# Fitting a minibinder to a MucR family transcriptional regulator

How do you cover a protein surface where oily side chains sit right beside serines and charged groups? That was the problem posed by this largely helical site on a MucR family transcriptional regulator. Burying hydrocarbon generally pays, but a polar group stripped of its water needs a new partner.

The target sequence: MSEYESSDLLDMTAEIVSSYVSNNQVEADALPQLITNIYETVSGLSKGPEPVADAQEPAVSIAKSITPDFLICLEDGRKLKMLKRYLRSKFDMTPEEYRAKWGLPSDYPMVAPNYAKLRSKHAKQIGLGKKAPPAPRKKTK

The starting binder, 71 residues in three helices: SYEMMARQIIAVREALTKLDENPEDAIRAFITVYLEIVKNASPDEKRRARKLFDEQVEEMRRIFAERRADK

Predicted structure:
Amino acid sequence: MSEYESSDLLDMTAEIVSSYVSNNQVEADALPQLITNIYETVSGLSKGPEPVADAQEPAVSIAKSITPDFLICLEDGRKLKMLKRYLRSKFDMTPEEYRAKWGLPSDYPMVAPNYAKLRSKHAKQIGLGKKAPPAPRKKTK
Amino acid sequence: SYEMMARQIIAVREALTKLDENPEDAIRAFITVYLEIVKNASPDEKRRARKLFDEQVEEMRRIFAERRADK
Repeated sequence: MSEYESSDLLDMTAEIVSSYVSNNQVEADALPQLITNIYETVSGLSKGPEPVADAQEPAVSIAKSITPDFLICLEDGRKLKMLKRYLRSKFDMTPEEYRAKWGLPSDYPMVAPNYAKLRSKHAKQIGLGKKAPPAPRKKTK
Repeated sequence: SYEMMARQIIAVREALTKLDENPEDAIRAFITVYLEIVKNASPDEKRRARKLFDEQVEEMRRIFAERRADK
């Protein structure tokens, strides 16, 4: 038994949307939301439910969404190193909206831990190279 | 009318472009919905809509290419 792939979900979505448009007058402004709603519904069917306690389902558990090398987006299960850009690009969503939607703490990371650590290490190396005089930019206020 | 069909075609392209990063899957789905949108259109309307559809497919490919380069 094959699992549903992303291509199968989009094909099913297109067939349902086509059938709906065939039988209904749908304004162009309504089509994007209709398509998105159908896709998300079909996507939920293809994942096959684990026995869950009744929570609105993130794509993975919140605890498992943070790994050292990547974050897993709770909206779609996609593995990413930097979540903020992806949320804005794919879902037009801010980090605060994402945290509020899923009940996440305000310090939930938007960048994978090892990736953030690597960036910090590189910043120290650059500073040791006498790249910039940091003192003149800081003012006491 | 052609104006309504044109708006529907563009709206479908925008929605499908947001759902997936695979251009071939998105284009296949777009074809399916496009064919239904124009099913009862006059021959002249179908020719105009087809030209727009071809332009929207190229726009979709360009958007996906930009996303891949931006990663």

All the structures and binding effects here were computed by a predictive model, and none was measured at the bench. Each variant was compared with the baseline, the best design up to that point.

## A15->L + K71->R

This pair was expected to reduce affinity. Binder A15, on the first helix, had rested against target P32 and I35, while the binder's terminal K71 had no lasting partner. The variant could not be placed reliably. Leucine may have crowded the alanine's niche, although the two mutations were not separated.

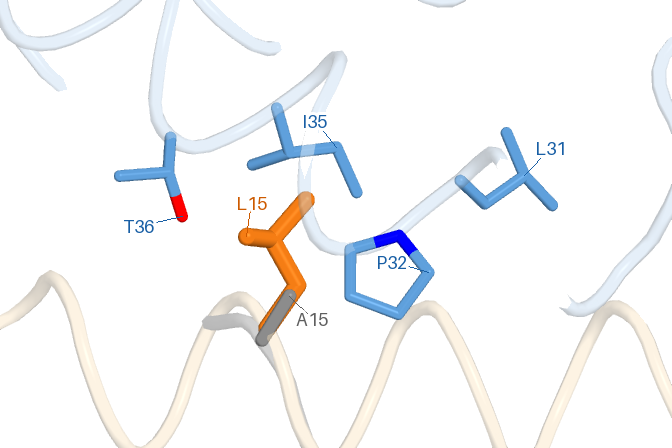
A15->L overlaid on the baseline pose near target L31, P32, I35 and T36, with the old side chain gray, the new one orange and target residues blue. In every panel, a dashed line is a polar contact in that particular model; a bond that most other predictions lack is treated as absent in the text.

## A29->Y

Tyrosine here was predicted to reduce affinity. Binder A29, on the second helix, had set its methyl group against target L10. No trustworthy complex emerged with the tyrosine, which suggested too little room for a ring.

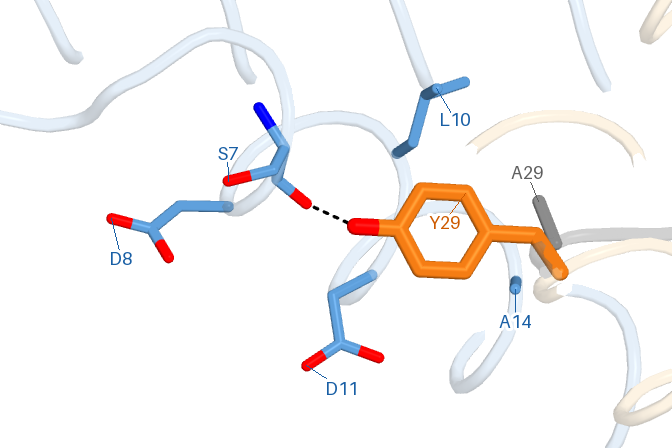
A29->Y beside target S7, D8, L10, D11 and A14.

## T32->F

Expected affinity fell with this mutation. On the second helix, binder T32 had touched target A14 and made a backbone hydrogen bond to target S18. The variant's placement was uncertain; perhaps the phenyl ring held the helices too far apart.

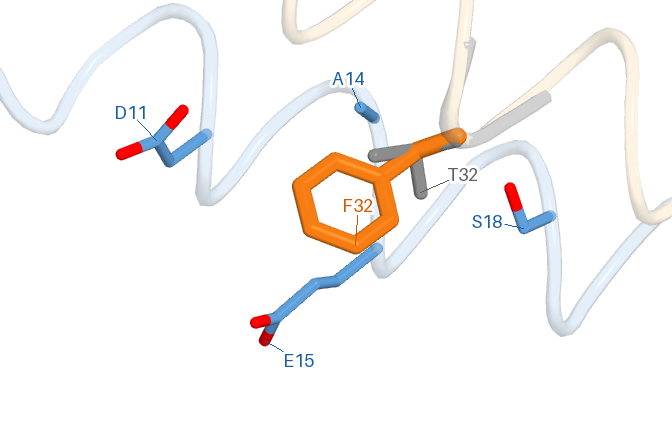
T32->F facing target D11, A14, E15 and S18.

## E36->G + D70->A

Together these were expected to enhance affinity greatly, and both entered the baseline. Binder E36, on the second helix, had lain against target S18 and S22, hydrogen bonding to the latter. Glycine instead bonded through its backbone to target S18. Binder T32 now reached target E15, and binder K39 and N40 engaged target S22, the asparagine through a hydrogen bond to its backbone. Binder A11 lost its contact with target A28.

Why might less side chain give more interface? Plausibly it let the helices settle closer. Binder position 70 had no steady partner before or after, but a contribution from it could not be excluded.

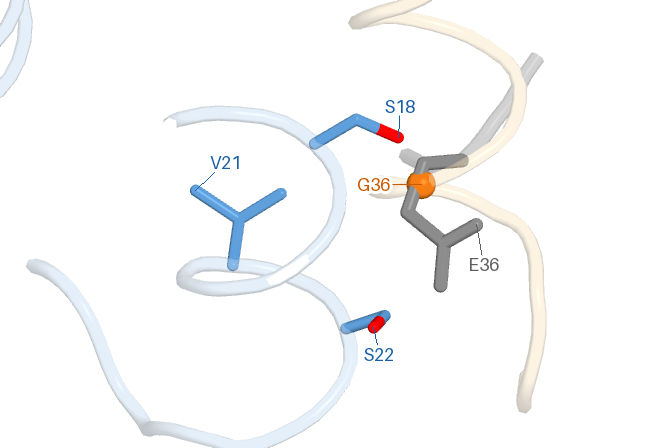
E36->G opposite target S18, V21 and S22.

## L19->M + V33->W

The prediction was a large reduction in affinity. Binder L19, on the first helix, had covered target L10 and Y39, and binder V33, on the second, target A14 and V17. Neither replacement could be located with confidence. Tryptophan's bulk was a likely culprit, though the flexible methionine may have cost something too.

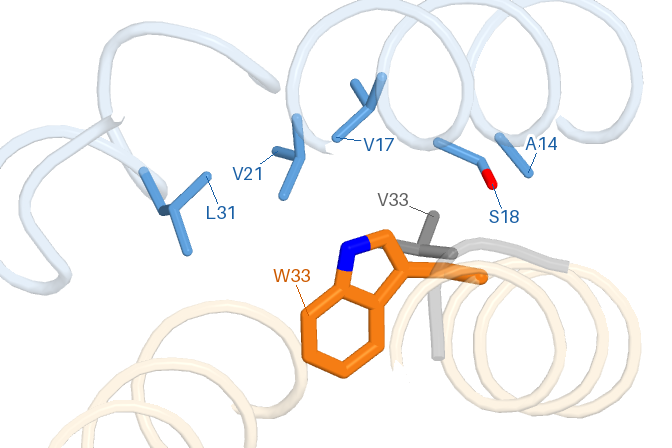
V33->W among target A14, V17, S18, V21 and L31.

## L16->F

Expected affinity hardly moved, so the baseline kept leucine. On the first helix, binder L16 had only grazed target L10 and I35, whereas phenylalanine pressed against both and against target A14. Binder V12 also reached target L31. The contacts did not explain why fuller packing brought no benefit.

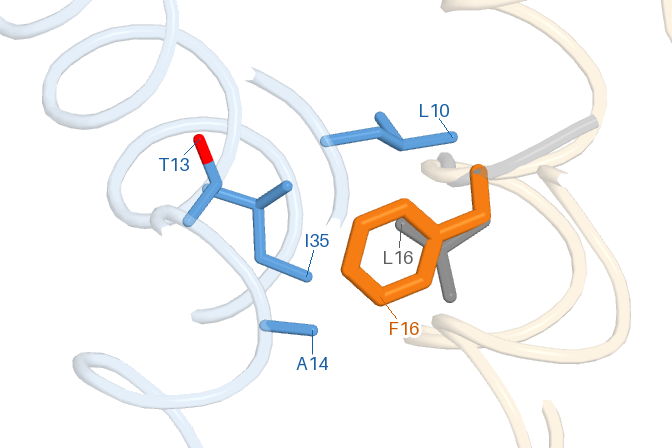
L16->F near target L10, T13, A14 and I35.

## R28->L + V33->F

This variant was expected to reduce affinity sharply, and it had no dependable binding geometry. Binder R28, on the second helix, had formed a salt bridge with target D11, which leucine could not supply. Phenylalanine put a ring where valine had met target A14 and V17. Lost charge, added bulk or both could have been responsible.

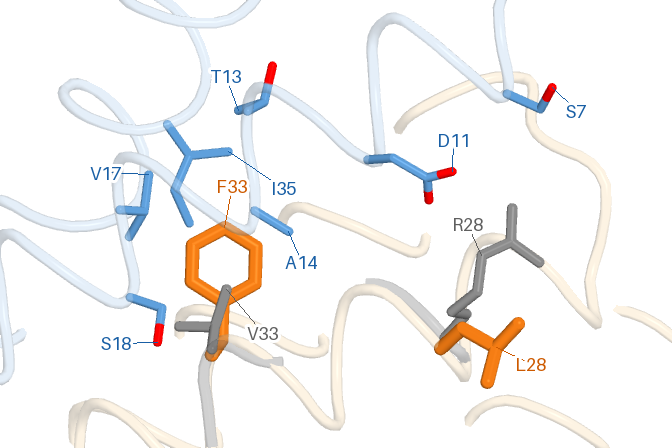
R28->L + V33->F overlaid on the baseline pose, with target S7, D11, A14, V17 and I35.

## G36->Y

A steep drop in predicted affinity followed. Binder G36 had offered its backbone to target S18, and with tyrosine the model found no convincing arrangement. As a lone mutation, this supported the idea that the position had little space to spare.

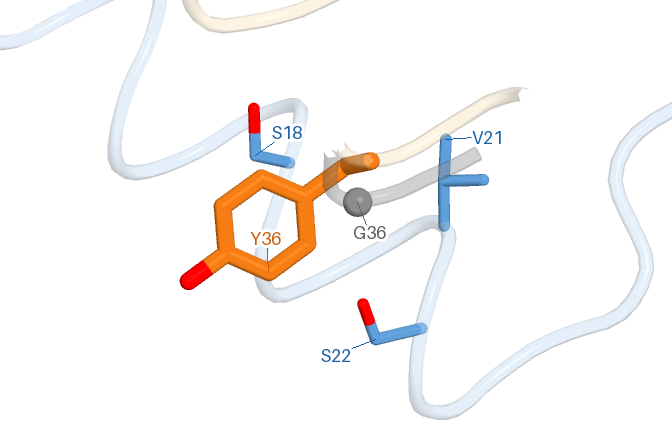
G36->Y against target S18, V21 and S22.

## R28->P + V33->D

Affinity was expected to be greatly reduced, with the complex left unresolved. Proline removed the binder's salt bridge to target D11 and may have distorted the second helix. Aspartate brought a charge to the position facing nonpolar target A14 and V17, where shedding water would probably be costly. Their separate effects were unknown.

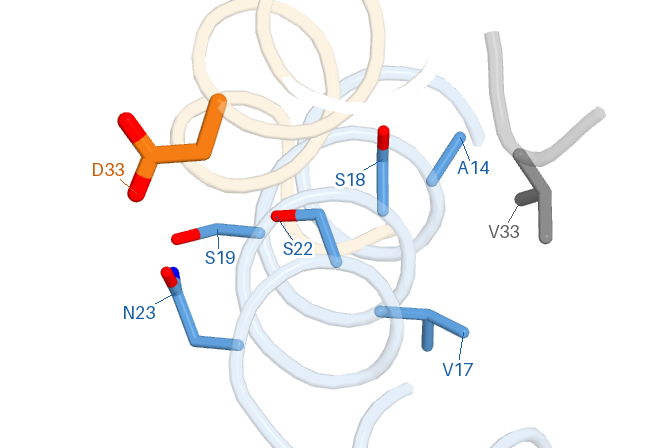
V33->D overlaid on the baseline pose near target A14, V17, S18 and S22.

## M4->L

This swap left predicted affinity about level and was not kept. Binder M4, early in the first helix, had leaned on target E27; leucine merely brushed target Q25, V26 and A28. This edge contact apparently contributed little.

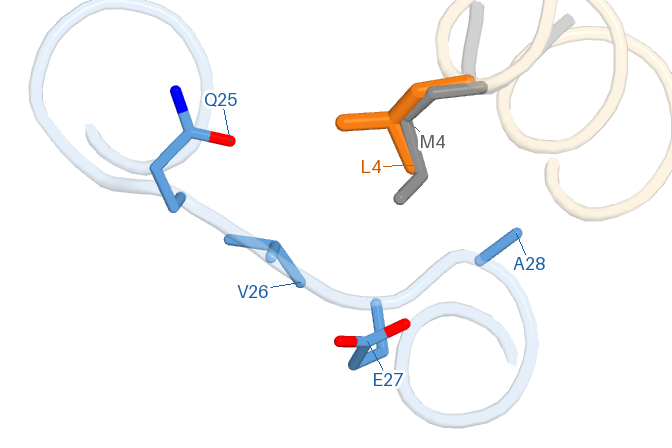
M4->L alongside target Q25, V26, E27 and A28.

## V12->F + D20->Y

These mutations were expected to reduce affinity severely. In the baseline, binder V12 on the first helix met target I35, and binder D20 in the following loop met target L10. No reliable pose showed where the rings went, and either might have obstructed docking.

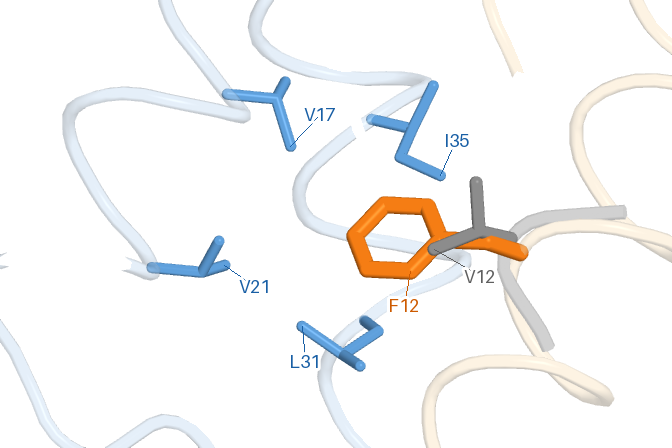
V12->F near target V17, V21, L31 and I35.

## A11->H + A29->W

Here the expected loss of affinity was large. Binder A11 and A29, on neighboring helices, had nestled against target P32 and L10, respectively. The variant's contacts were uncertain. Crowding at binder position 29 would have matched the earlier tyrosine result, but histidine could have shared the blame.

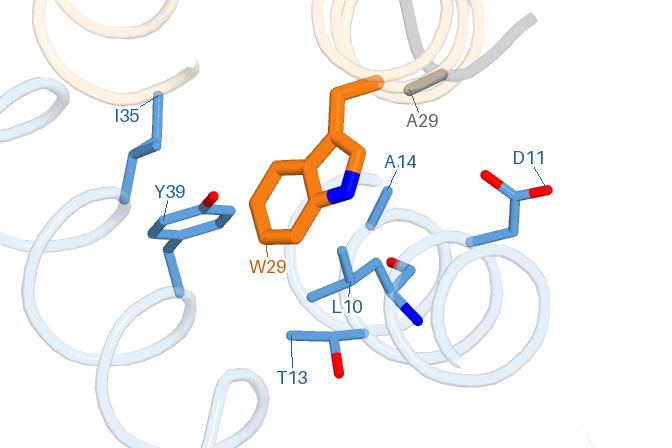
A29->W amid target L10, D11, T13, A14, I35 and Y39.

## M4->H + A26->I

No real change in affinity was expected, and the baseline stood. Histidine traded methionine's contact with target E27 for a hydrogen bond to the backbone of target V26. Binder position 26, on the second helix, skimmed target L10 with either side chain. Elsewhere, binder E21 replaced binder L19 and D20 against target L10 and hydrogen bonded to target Y39, while binder V12 picked up target L31. Gains and losses may have canceled.

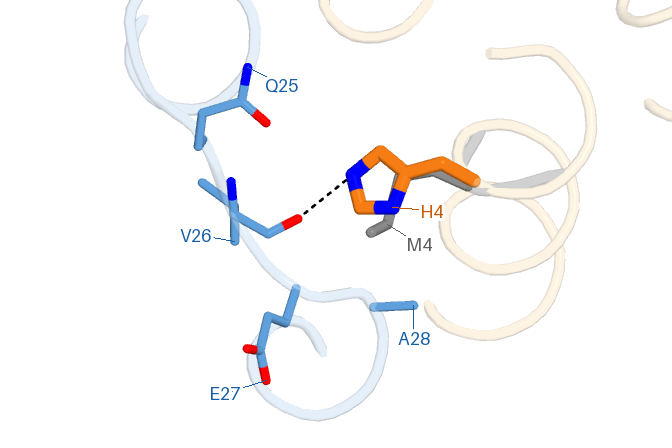
M4->H beside target Q25, V26, E27 and A28.

## E14->K + K71->Q

This pair was expected to enhance affinity and became part of the baseline. Where the binder's terminal lysine had lacked a steady partner, glutamine hydrogen bonded to target R78 and lay against target L80. A neutral amide plausibly suited that basic strand better than a positive charge did. Binder position 14, on the first helix, made no persistent contact either way, yet its charge reversal might also have mattered.

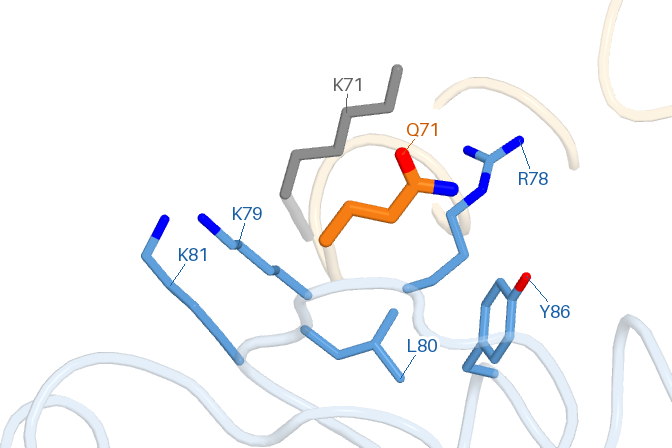
K71->Q with the old binder overlaid on the new pose, near target R78, K79, L80, K81 and Y86.

## L19->P + G36->A

Predicted affinity was heavily reduced, and no credible complex formed in the model. Proline could have disturbed the end of the binder's first helix, where leucine had covered target L10 and Y39. Alanine added a methyl where the binder backbone approached target S18. Even that may have been too much, but the proline prevented a firm conclusion.

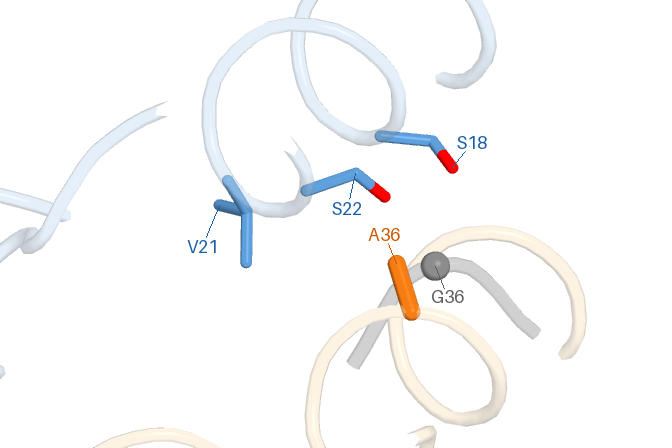
G36->A facing target S18, V21 and S22.

## D25->S + I37->V

Affinity was expected to stay much the same, and neither mutation was retained. On the binder's second helix, serine touched target S7 as aspartate had, and valine, like isoleucine, scarcely reached target V21. Binder L16 gained contact with target L10. The smaller side chains seemed to do much the same jobs.

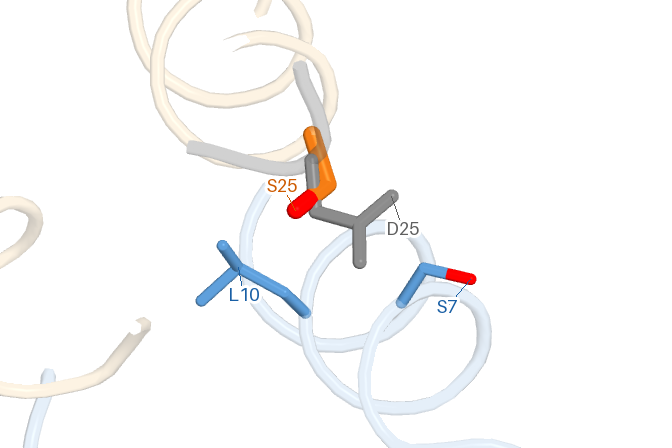
D25->S next to target S7 and L10.

## V33->H + A70->F

A large reduction in affinity was expected. Binder V33 had fitted against target A14 and V17, and binder A70, on the third helix, by now rested on target M82. The variant's pose was doubtful. Histidine may have been too large and polar for its patch, or phenylalanine too bulky for its own.

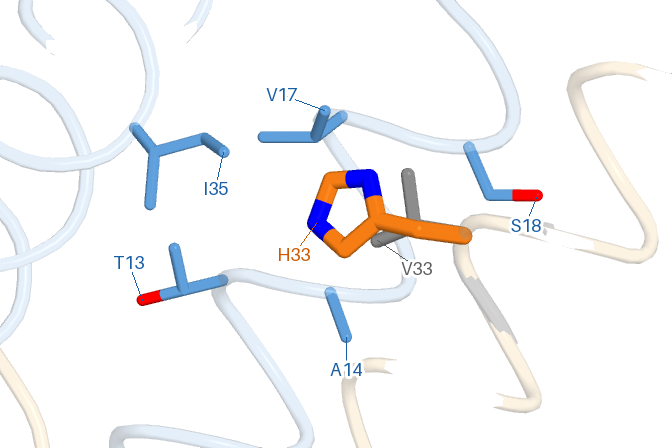
V33->H overlaid on the baseline pose, with target T13, A14, V17, S18 and I35.

## D20->A

On its own, this mutation was expected to enhance affinity, and it was carried forward. The binder's loop aspartate had lain against target L10, which alanine only just reached. Binder R28 added close packing to its salt bridge with target D11. Removing a carboxylate from beside a leucine may have eased the cost of excluding water.

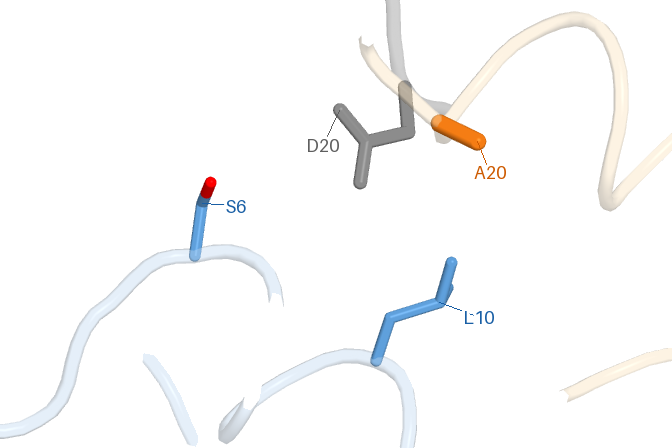
D20->A near target S6 and L10.

## I37->L

Predicted affinity was essentially unchanged, so isoleucine stayed. Leucine turned the binder's glancing contact with target V21 into a fuller one. Taken with the valine variant, this suggested a position tolerant of different branched hydrocarbons.

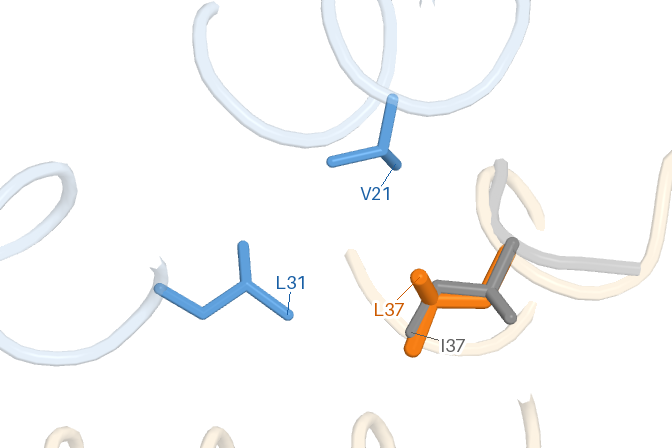
I37->L beside target V21 and L31.

## E14->K + D20->A + E36->G + D70->A + K71->Q

The best design overall carried these mutations and was expected to have far higher affinity than the start.

Its sequence: SYEMMARQIIAVRKALTKLAENPEDAIRAFITVYLGIVKNASPDEKRRARKLFDEQVEEMRRIFAERRAAQ

In its confidently modelled interface, the first two binder helices lay along the target's N-terminal helical region. Binder I63 and R67 met target S89, binder A70 made backbone hydrogen bonds with target K81 and M82, and binder Q71 rested on target L80 and Y86, without the earlier bond to target R78.

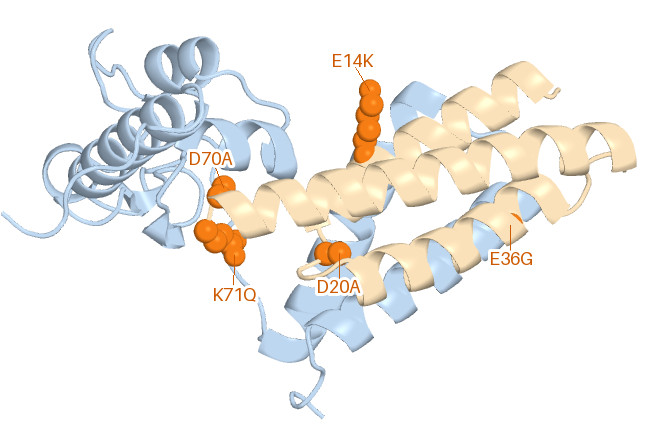
The final complex, with the target pale blue, the binder pale orange and side chains that differ from the start as orange spheres.

## What the target wanted

The predictions favored compact nonpolar side chains at the center: binder A11, V12 and A15 over target P32 and I35, binder L19 and A29 at target L10, and binder V33 at target A14 and V17. Around them, the best design kept binder Q8 bonded to the backbone of target V26, binder R28 paired with target D11, and the backbones of binder T32 and G36 bonded to target S18. Glycine was preferred at binder position 36 and alanine at 20. Neutral residues at binder positions 70 and 71 were also favored, though only within paired mutations.

The clearest thing to avoid was an aromatic ring at binder position 29, 32 or 36. Prolines within helices and replacements for binder V33 also accompanied large predicted losses, always alongside another mutation. Fuller packing at binder positions 16 and 37 was tolerated, but brought no expected gain in affinity.